Redesigning a minibinder for a ribonuclease P protein

The target is the protein component of ribonuclease P, the enzyme that trims the 5′ ends of precursor tRNAs, from a Planctomycetota bacterium.

Target sequence: MHEYVADNKLRKEEKLLTRAQFDVVFKGGRSAGNKRLVVHCIENQLGHPRLGLVVSTRFGNAVERNRFKRRIREVFRTHKSDIGSHDVVVLPSKRPESRTSTFDELGESLMKLIQKLASSDVQPT

The starting design is a 91-residue minibinder: SSADELSEERLIAIVWYLIGKMRELVRELRARKGGDEDSELSEDEIVRAFTGIRSNLNFLFEVFFPDEPRVAEAERIVRELDDEFRRVLRQ

Backbone model:
């Protein structure tokens, strides 16, 4: 018996890939944040969510930046149905808690922020 | 590959784009309060747009490190525009 083990990467269609896609979220979307994360979010028409990550080189070295990205991707991948049809950009806060928090703390922060933004679905455009 | 690195220069450009939109909304509100009915936006639409942009900027400021000299200037300008918007709204 072979059990499929999904990797921690997102499928191509689940990623924001272009500058223009990020711009749409930042210029037209809504945002929320806490001491750990900032999230920008806009509804899409795809029937599934997409994730973009923006991590400054000032956040940490390559190992630290990649660890943050992997943790956020894992939370996103395991909660896609809760996110729904939204494009979501996640950034670490400048505050130390973006680096010092546990996986569970980051995951809880991310999903609370996304849920807050997704439940407020009226978009000024 | 993944587009997981958006430059700080691009985020700054987005900040200035949003500040420009705030200035436009202050001008629209001022014109409307002065009796000019050329605007296609209602007062409520102007307030919602301004509040949304203000919120986006507040959260974008939370991602810049303190040694970014443009953050303090942009934050000051946003506060001044917010203060001006509130004064005009109360007229």
């Amino acid at each position: 018996m072979h059990e499929y083990v999904a990797d921690n990467k997102l499928r191509k269609e689940e990623k924001l890939l272009t500058r223009a896609q990020f711009d749409v979220v930042f210029k037209g979307g809504r945002s929320a944040g806490n001491k750990r994360l900032v999230v920008h979010c806009i509804e899409n028409q795809l029937g599934h969510p997409r994730l973009g990550l923006v991590v400054s080189t000032r956040f940490g070295n390559a190992v630290e930046r990649n660890r943050f990205k992997r943790r956020i991707r894992e939370v996103f991948r395991t909660h896609k149905s809760d996110i729904g049809s939204h494009d979501v950009v996640v950034l670490p806060s400048k505050r130390p808690e973006s680096r010092t928090s546990t996986f569970d703390e980051l995951g809880e922060s991310l999903m609370k922020l996304i849920q807050k933004l997704a439940s407020s679905d009226v978009q000024p455009t | 590959s993944s587009a997981d690195e958006l430059s700080e220069e691009r985020l700054i450009a987005i900040v200035w784009y949003l500040i420009g939109k705030m200035r436009e909304l202050v001008r629209e509100l001022r014109a409307r309060k002065g009796g000019d009915e050329d605007s296609e936006l209602s007062e409520d639409e102007i307030v919602r747009a301004f509040t949304g942009i203000r919120s986006n900027l507040n959260f974008l400021f939370e991602v810049f490190f303190p040694d970014e000299p443009r953050v303090a200037e942009a934050e000051r300008i946003v506060r001044e525009l917010d203060d001006e918007f509130r004064r005009v709204l109360r007229q």

The site on the target spans strands and helices. It has a largely hydrophobic patch (Phe22, Phe26, Val38, His40, Val54, Leu91) and many charged residues, including Arg19, Asp23, Lys27, Arg58 and Lys94. The binder meets it with two helices and the loop after the second.

All structures and changes in binding here come from a computer model judging predicted interfaces, and none is measured. Each trial alters the incumbent, the best design so far, and its replacements carry forward only if the variant becomes the new incumbent.

1. What does L11F do in helix 1, where the binder's Leu11 rests against target Phe26 and Leu91? Result: The variant scores far below the incumbent. Phe11 keeps target Leu91 but trades Phe26 for Val54. The binder's Glu8 and Leu18 gain contacts, suggesting that the bulkier ring shifts how the helix sits.

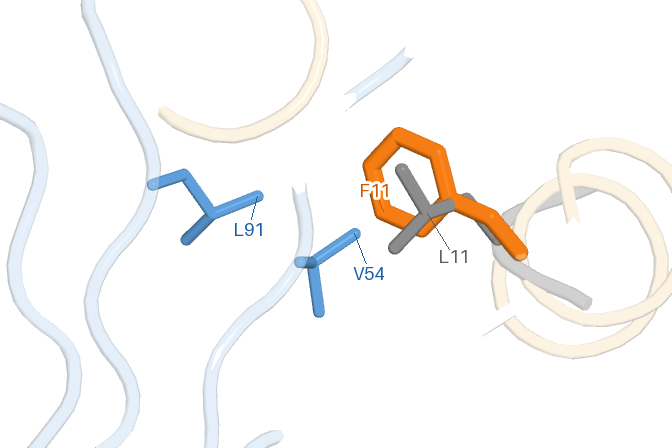
L11F beside target Val54 and Leu91, with the old binder overlaid on the new pose: old side chain gray, new one orange, target residues blue. In every panel, a dashed line is a polar contact in that particular model; some don't hold up in repeat predictions, and the text doesn't count them.

2. The binder's loop residue Asp67 forms a salt bridge with target Arg58. How does D67G fare? Result: By the model, binding is far less likely, and no reliable pose emerges. Glycine removes the charge and may also loosen the loop.

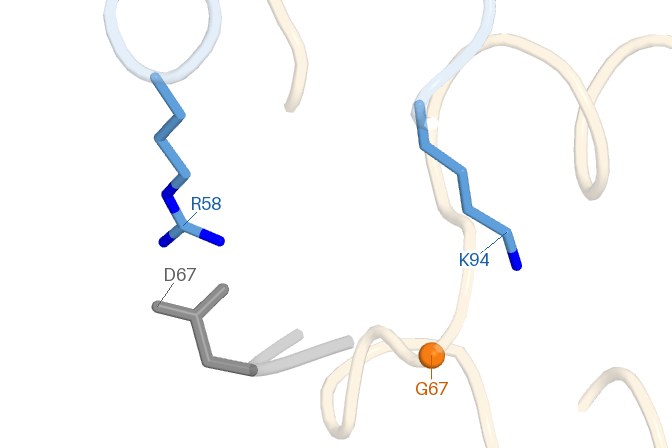
D67G overlaid on the earlier pose, with target Arg58 and Lys94.

3. What about D67F with E68P, replacing both loop acids that pair with target Arg58? Result: This design scores far below the incumbent and cannot be placed with confidence. Lost charge pairing is a plausible cause, though proline could also distort the loop.

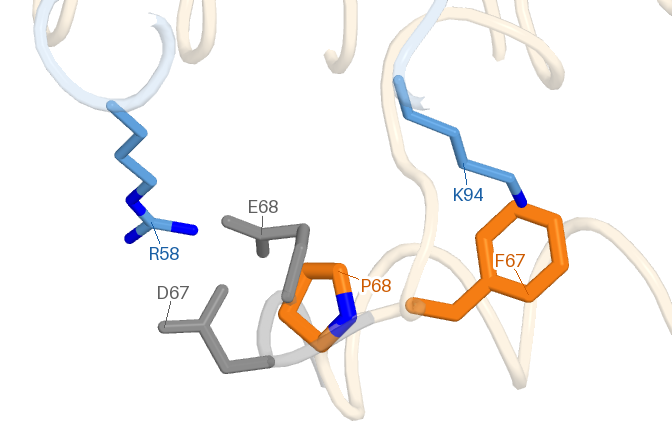
D67F and E68P overlaid on the earlier pose, with target Arg58 and Lys94.

4. The binder's Asp4 and Glu8 pair with target Arg73 and Arg58, respectively. Its Leu6 touches target Phe26 and Val54, and its Phe65 touches target Arg58 and Phe59. What follows from D4E, L6V, E8A and F65L? Result: The model finds binding far less likely and settles on no trustworthy pose. Losing an acid and shrinking two hydrophobic side chains may all contribute.

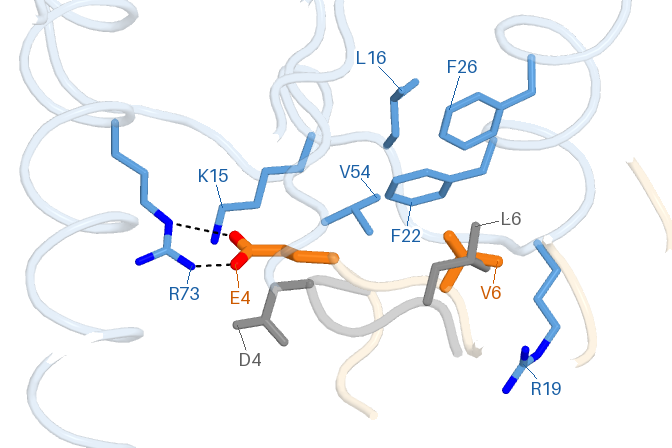
D4E and L6V with target residues including Phe26, Val54 and Arg73.

5. Early in helix 1, the binder's Ala3 sits against target Leu17 and Phe22. What does A3R change? Result: The variant scores about level with the incumbent, which stays. Arg3 only grazes target Leu17, Phe22 and Leu53, so this position probably contributes little.

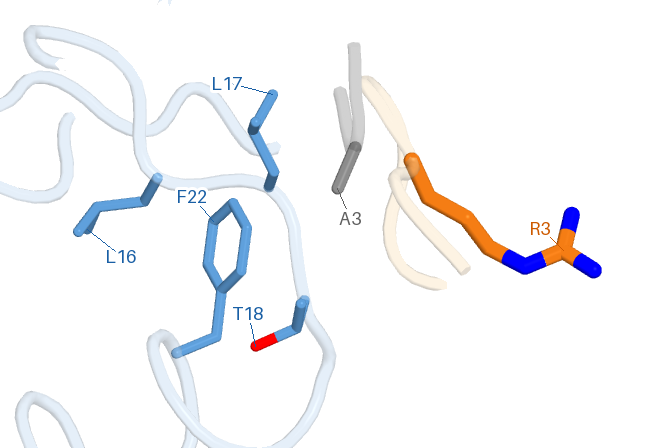
A3R with target Leu16, Leu17, Thr18 and Phe22.

6. In helix 2, the binder's Glu62 has a salt bridge to target Arg95 and a backbone-to-backbone hydrogen bond with target Lys94, which the loop's Phe64 just brushes. How do E62L and F64L fare together? Result: The pair scores above the incumbent and takes its place. Leu62 keeps the backbone bond and meets target Val38, while the backbones of binder Phe61 and Leu64 gain hydrogen bonds to Lys94. These gains may outweigh the lost pairings, which include binder Glu68 with target Arg58 and binder Phe65 with target Phe59. Neither replacement can be credited alone.

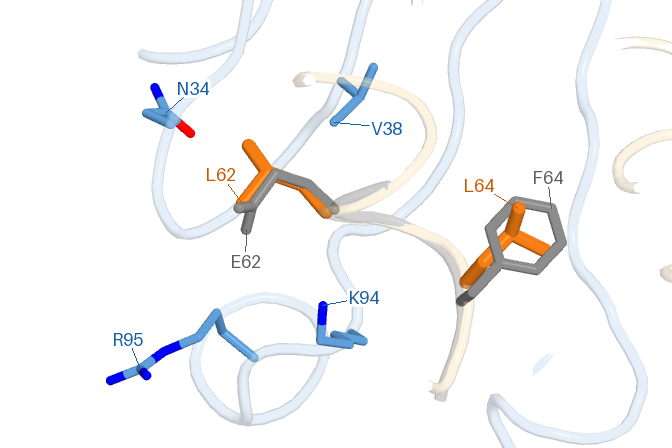
E62L and F64L with target Asn34, Val38, Lys94 and Arg95.

7. What happens when D67H puts histidine in place of the loop aspartate paired with target Arg58? Result: The design is far less likely to bind, by the model. His67 makes no lasting contact, and a salt bridge gained between binder Glu5 and target Lys69 does not compensate. As with glycine and phenylalanine, the missing negative charge is the likely problem.

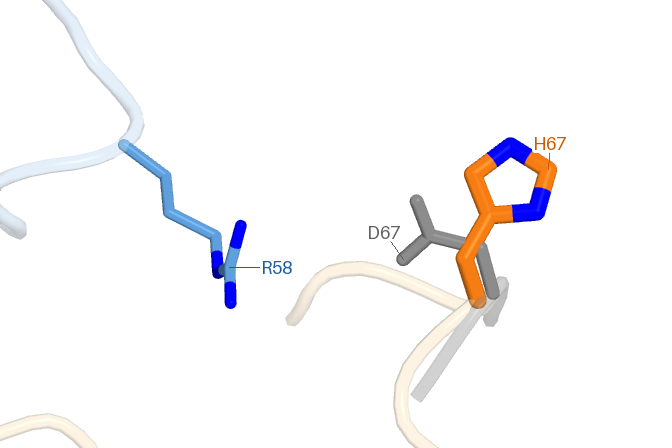
D67H with target Arg58.

8. The binder's Ser1 has no stable contact, and its Ala3 now only skims target Leu17 and Phe22. Its Glu8 pairs with target Arg58, and its Leu62 meets target Val38 and Lys94. What do S1Y, A3V, E8K and L62Q do? Result: They score far below the incumbent. Tyr1 and Lys8 hold no partner, Val3 and Gln62 make only glancing contacts, and binder Leu11 loses target Leu91. Reversing the charge facing Arg58 is one suspect among several.

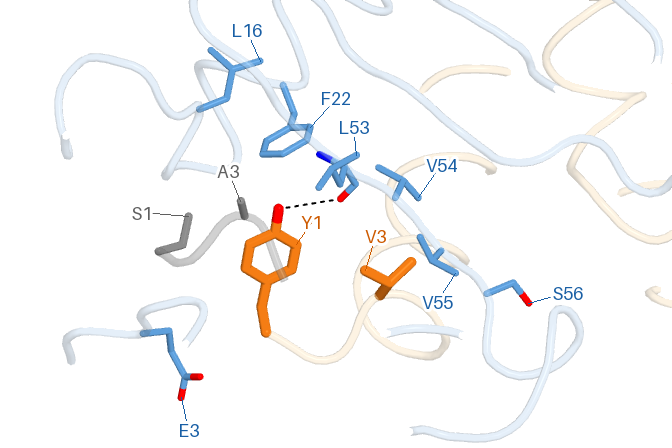
A3V and S1Y with target residues including Leu16, Phe22 and Leu53, the old binder overlaid on the new pose.

9. And E8R alone, replacing the helix 1 glutamate that bridges to target Arg58? Result: Modelled binding becomes far less likely. Arg8 finds no steady partner and binder Arg10 loses its bridge to target Asp23, although binder Asp4 picks up target Thr57. An attraction to Arg58 has probably become a repulsion.

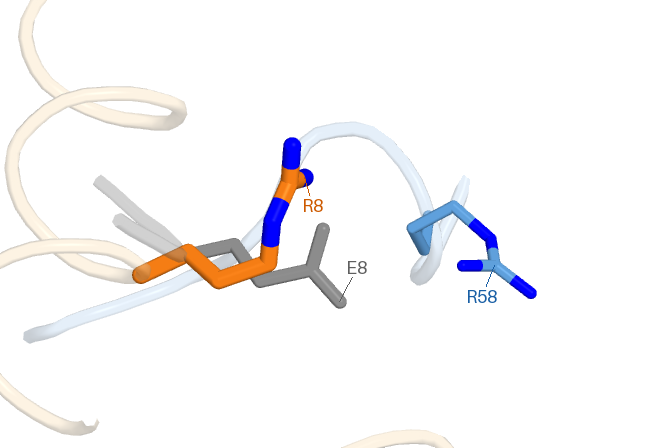
E8R with target Arg58.

10. In helix 2, the binder's Leu60 lies against target Phe26 and His40, and its Leu62 contacts target Val38 and Lys94. What comes of L60W with L62Y? Result: The variant scores far below the incumbent, with no dependable pose. The large rings may crowd the interface, but there are no contacts to confirm it.

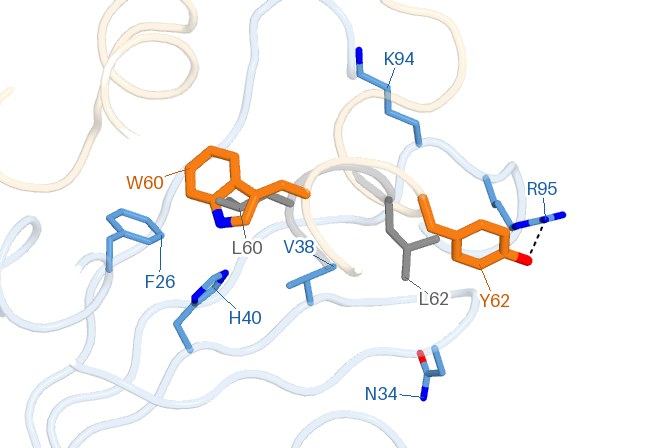
L60W and L62Y with target residues including Phe26, Val38, His40 and Lys94.

11. The binder's Phe65 now leans on target Arg58 and Lys94. What is the effect of F65P? Result: The model rates binding far less likely. Pro65 still touches Arg58 but not Lys94, which also loses its hydrogen bond to binder Leu64. Proline probably lacks the ring's reach and constrains the loop's backbone.

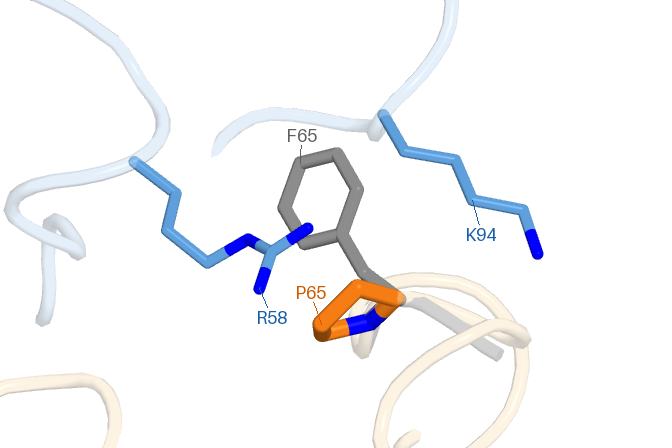
F65P with target Arg58 and Lys94.

12. The binder's Arg10, in helix 1, touches target Arg19 and bridges to Asp23, close to the positive charges of target Arg19 and Lys27. Its Ser1 is free, its Glu8 pairs with target Arg58, and its Leu62 meets target Val38 and Lys94. How do S1D, E8V, R10K and L62V fare? Result: The combination scores far below the incumbent. Lys10 keeps the Asp23 bridge and Val62 keeps both partners, but Asp1 and Val8 engage nothing, and binder Leu11 loses target Leu91. Removing Glu8 is a likely cause, though it is not isolated here.

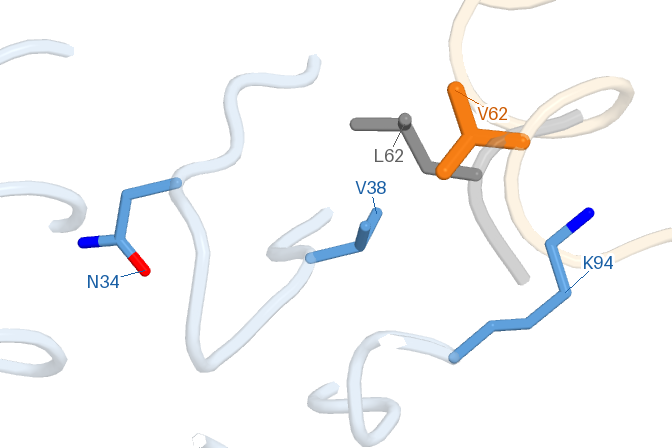
L62V with target Asn34, Val38 and Lys94.

13. What does R10Q do alone, exchanging the arginine beside target Arg19, Asp23 and Lys27 for a neutral amide? Result: It scores below the incumbent. Gln10 still touches Arg19 but loses Asp23, while binder Glu5 gains a bridge to target Lys69. Relief from like charges apparently does not repay the loss of Asp23.

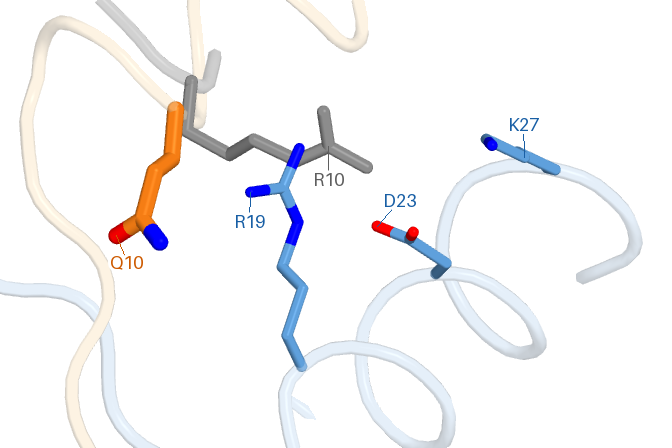
R10Q with target Arg19, Asp23 and Lys27.

14. What about R10Y, which gives that same arginine's place by target Arg19 and Asp23 to an aromatic ring? Result: By the model, this design is far more likely to bind, and it becomes the incumbent. Tyr10 lies against target Arg19, Phe22 and Phe26 and hydrogen-bonds to both the side chain and backbone of Asp23. Like glutamine, tyrosine removes the repulsion, but its advantage probably lies in holding Asp23 while also reaching the hydrophobic patch.

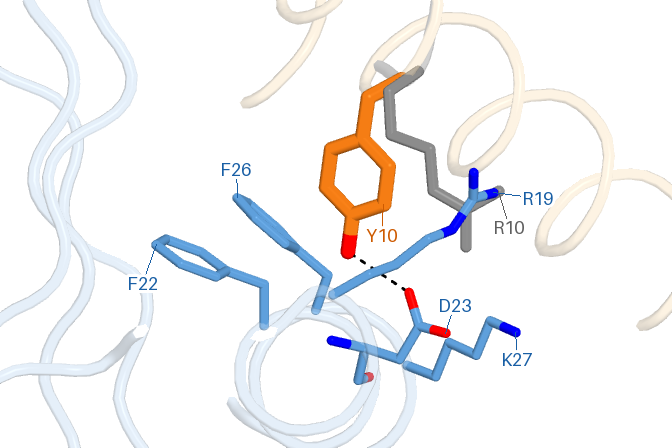
R10Y with target Arg19, Phe22, Asp23, Phe26 and Lys27.

15. The binder's Ser55, in helix 2, makes only faint contact with target Ser31. What does S55N bring? Result: The score is about unchanged, and the incumbent stays. Asn55 hydrogen-bonds to the Ser31 backbone, perhaps merely replacing a bond to water.

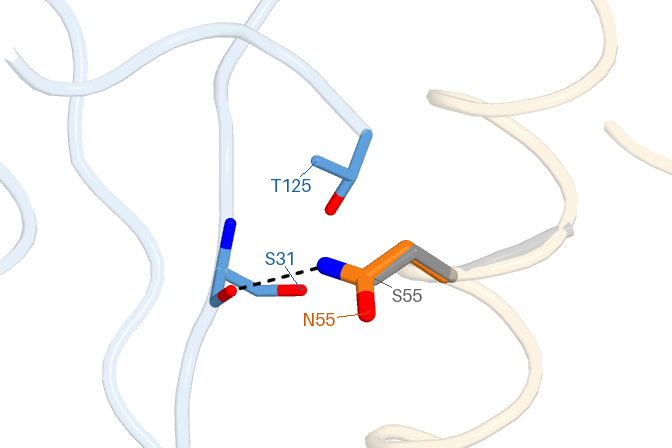
S55N with target Ser31 and Thr125.

16. In helix 2, binder Leu60 contacts target Phe26 and His40, and binder Val63 contacts target Val38 and Leu91. What happens with L60F and V63E? Result: Binding is far less likely, by the model. Both new residues keep those neighbours and helix 1 gains contacts, but target Lys94 loses its backbone bond to binder Leu62 and its contact with binder Pro66. Burying a charge against hydrophobic residues is probably costly, and the larger Phe60 may add strain.

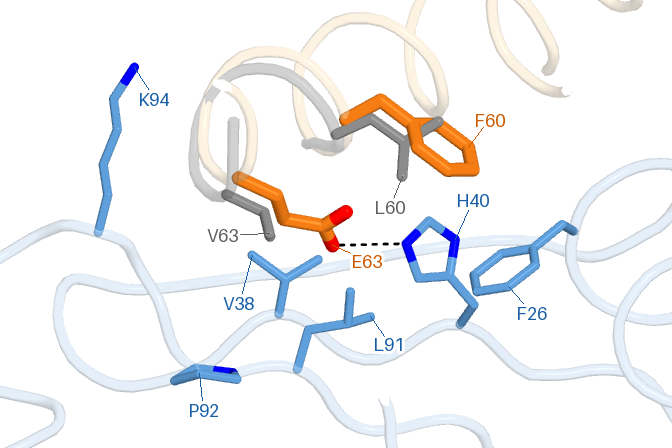
V63E and L60F with target residues including Phe26, Val38, His40 and Leu91.

17. The binder's Leu18, in helix 1, lightly brushes target Phe26 and Lys27. In its loops, Pro66 touches target Lys94, while Ser2 and Asp38 have no regular partner. How do S2D, L18H, D38S and P66D fare? Result: The variant scores above the incumbent and succeeds it. His18 hydrogen-bonds to the backbone of target Phe26 and rests on Lys27, and the other three make no steady contact. His18 is the visible candidate, but longer-range charge effects could also matter.

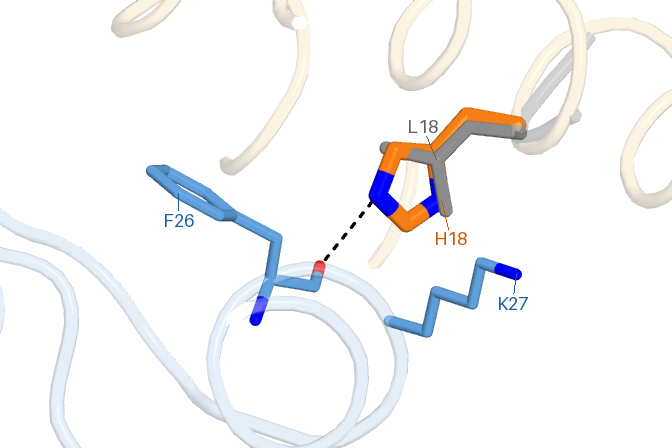
L18H with target Phe26 and Lys27.

18. Binder Glu45, in helix 2, just reaches target Thr125, and binder Phe65 lies against target Arg58 and Lys94. What do E45Y and F65Y do? Result: The model finds binding about as likely as before, so neither is kept. Tyr45 has no lasting contact, Tyr65 keeps both partners, and binder Asp66 gains a salt bridge to Lys94. Either aromatic ring seems to serve at position 65.

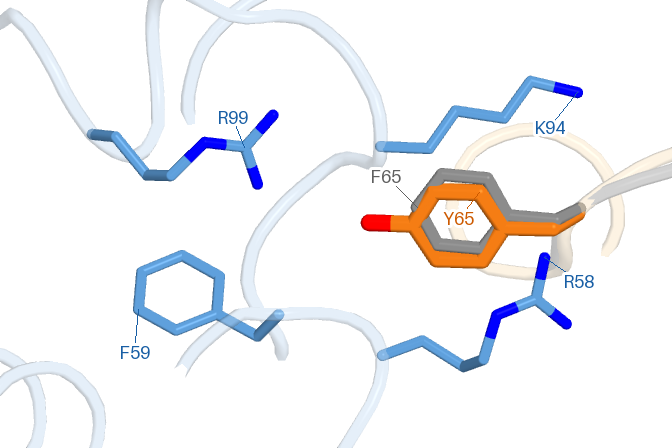
F65Y with target Arg58, Phe59, Lys94 and Arg99.

19. What does L62H do, given that the binder's Leu62 touches target Val38 and bonds to the backbone of target Lys94? Result: It scores about even with the incumbent and is not adopted. His62 loses Val38 but keeps the backbone bond, suggesting that this side chain's hydrophobic contact is dispensable.

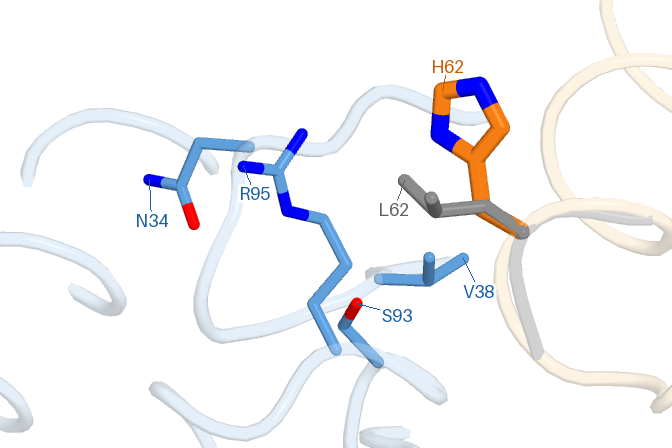
L62H with target Asn34, Val38, Ser93 and Arg95.

The best design overall comes from trial 17. It carries S2D, R10Y, L18H, D38S, E62L, F64L and P66D, scores far above the start, and has a confidently predicted interface.

Final sequence: SDADELSEEYLIAIVWYHIGKMRELVRELRARKGGDESSELSEDEIVRAFTGIRSNLNFLFLVLFDDEPRVAEAERIVRELDDEFRRVLRQ

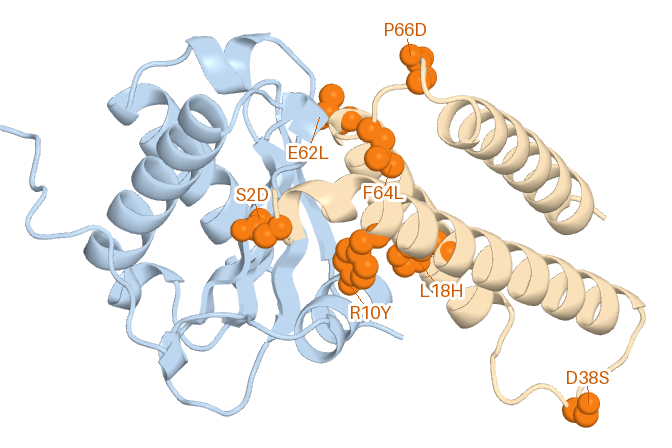
The final complex, with the target pale blue, the binder pale orange and side chains that differ from the start as orange spheres.

For this target, the predictions favor a binder that covers the hydrophobic patch and complements the charges around it. The clearest gain is tyrosine at binder position 10, which reaches target Phe22 and Phe26 while hydrogen-bonding to Asp23. The binder's Leu11, Ile14, Leu60 and Val63 supply aliphatic contacts, and its Glu8 and Asp67 supply acids for target Arg58.

The predictions also favor an aromatic ring at binder position 65 and a backbone around positions 61 to 64 that can hydrogen-bond to target Lys94. Binder His18, Leu62 and Leu64 belong to improved designs, though none was introduced alone. Binder Asn56 and Phe59 contact the target strand around Ser31 but are untested.

The changes to avoid, by the model, are removing the acid at binder position 8 or 67, putting phenylalanine at 11 and putting proline at 65. Larger rings at 60 and a charge at 63 also look unfavorable, though that evidence comes only from combined replacements.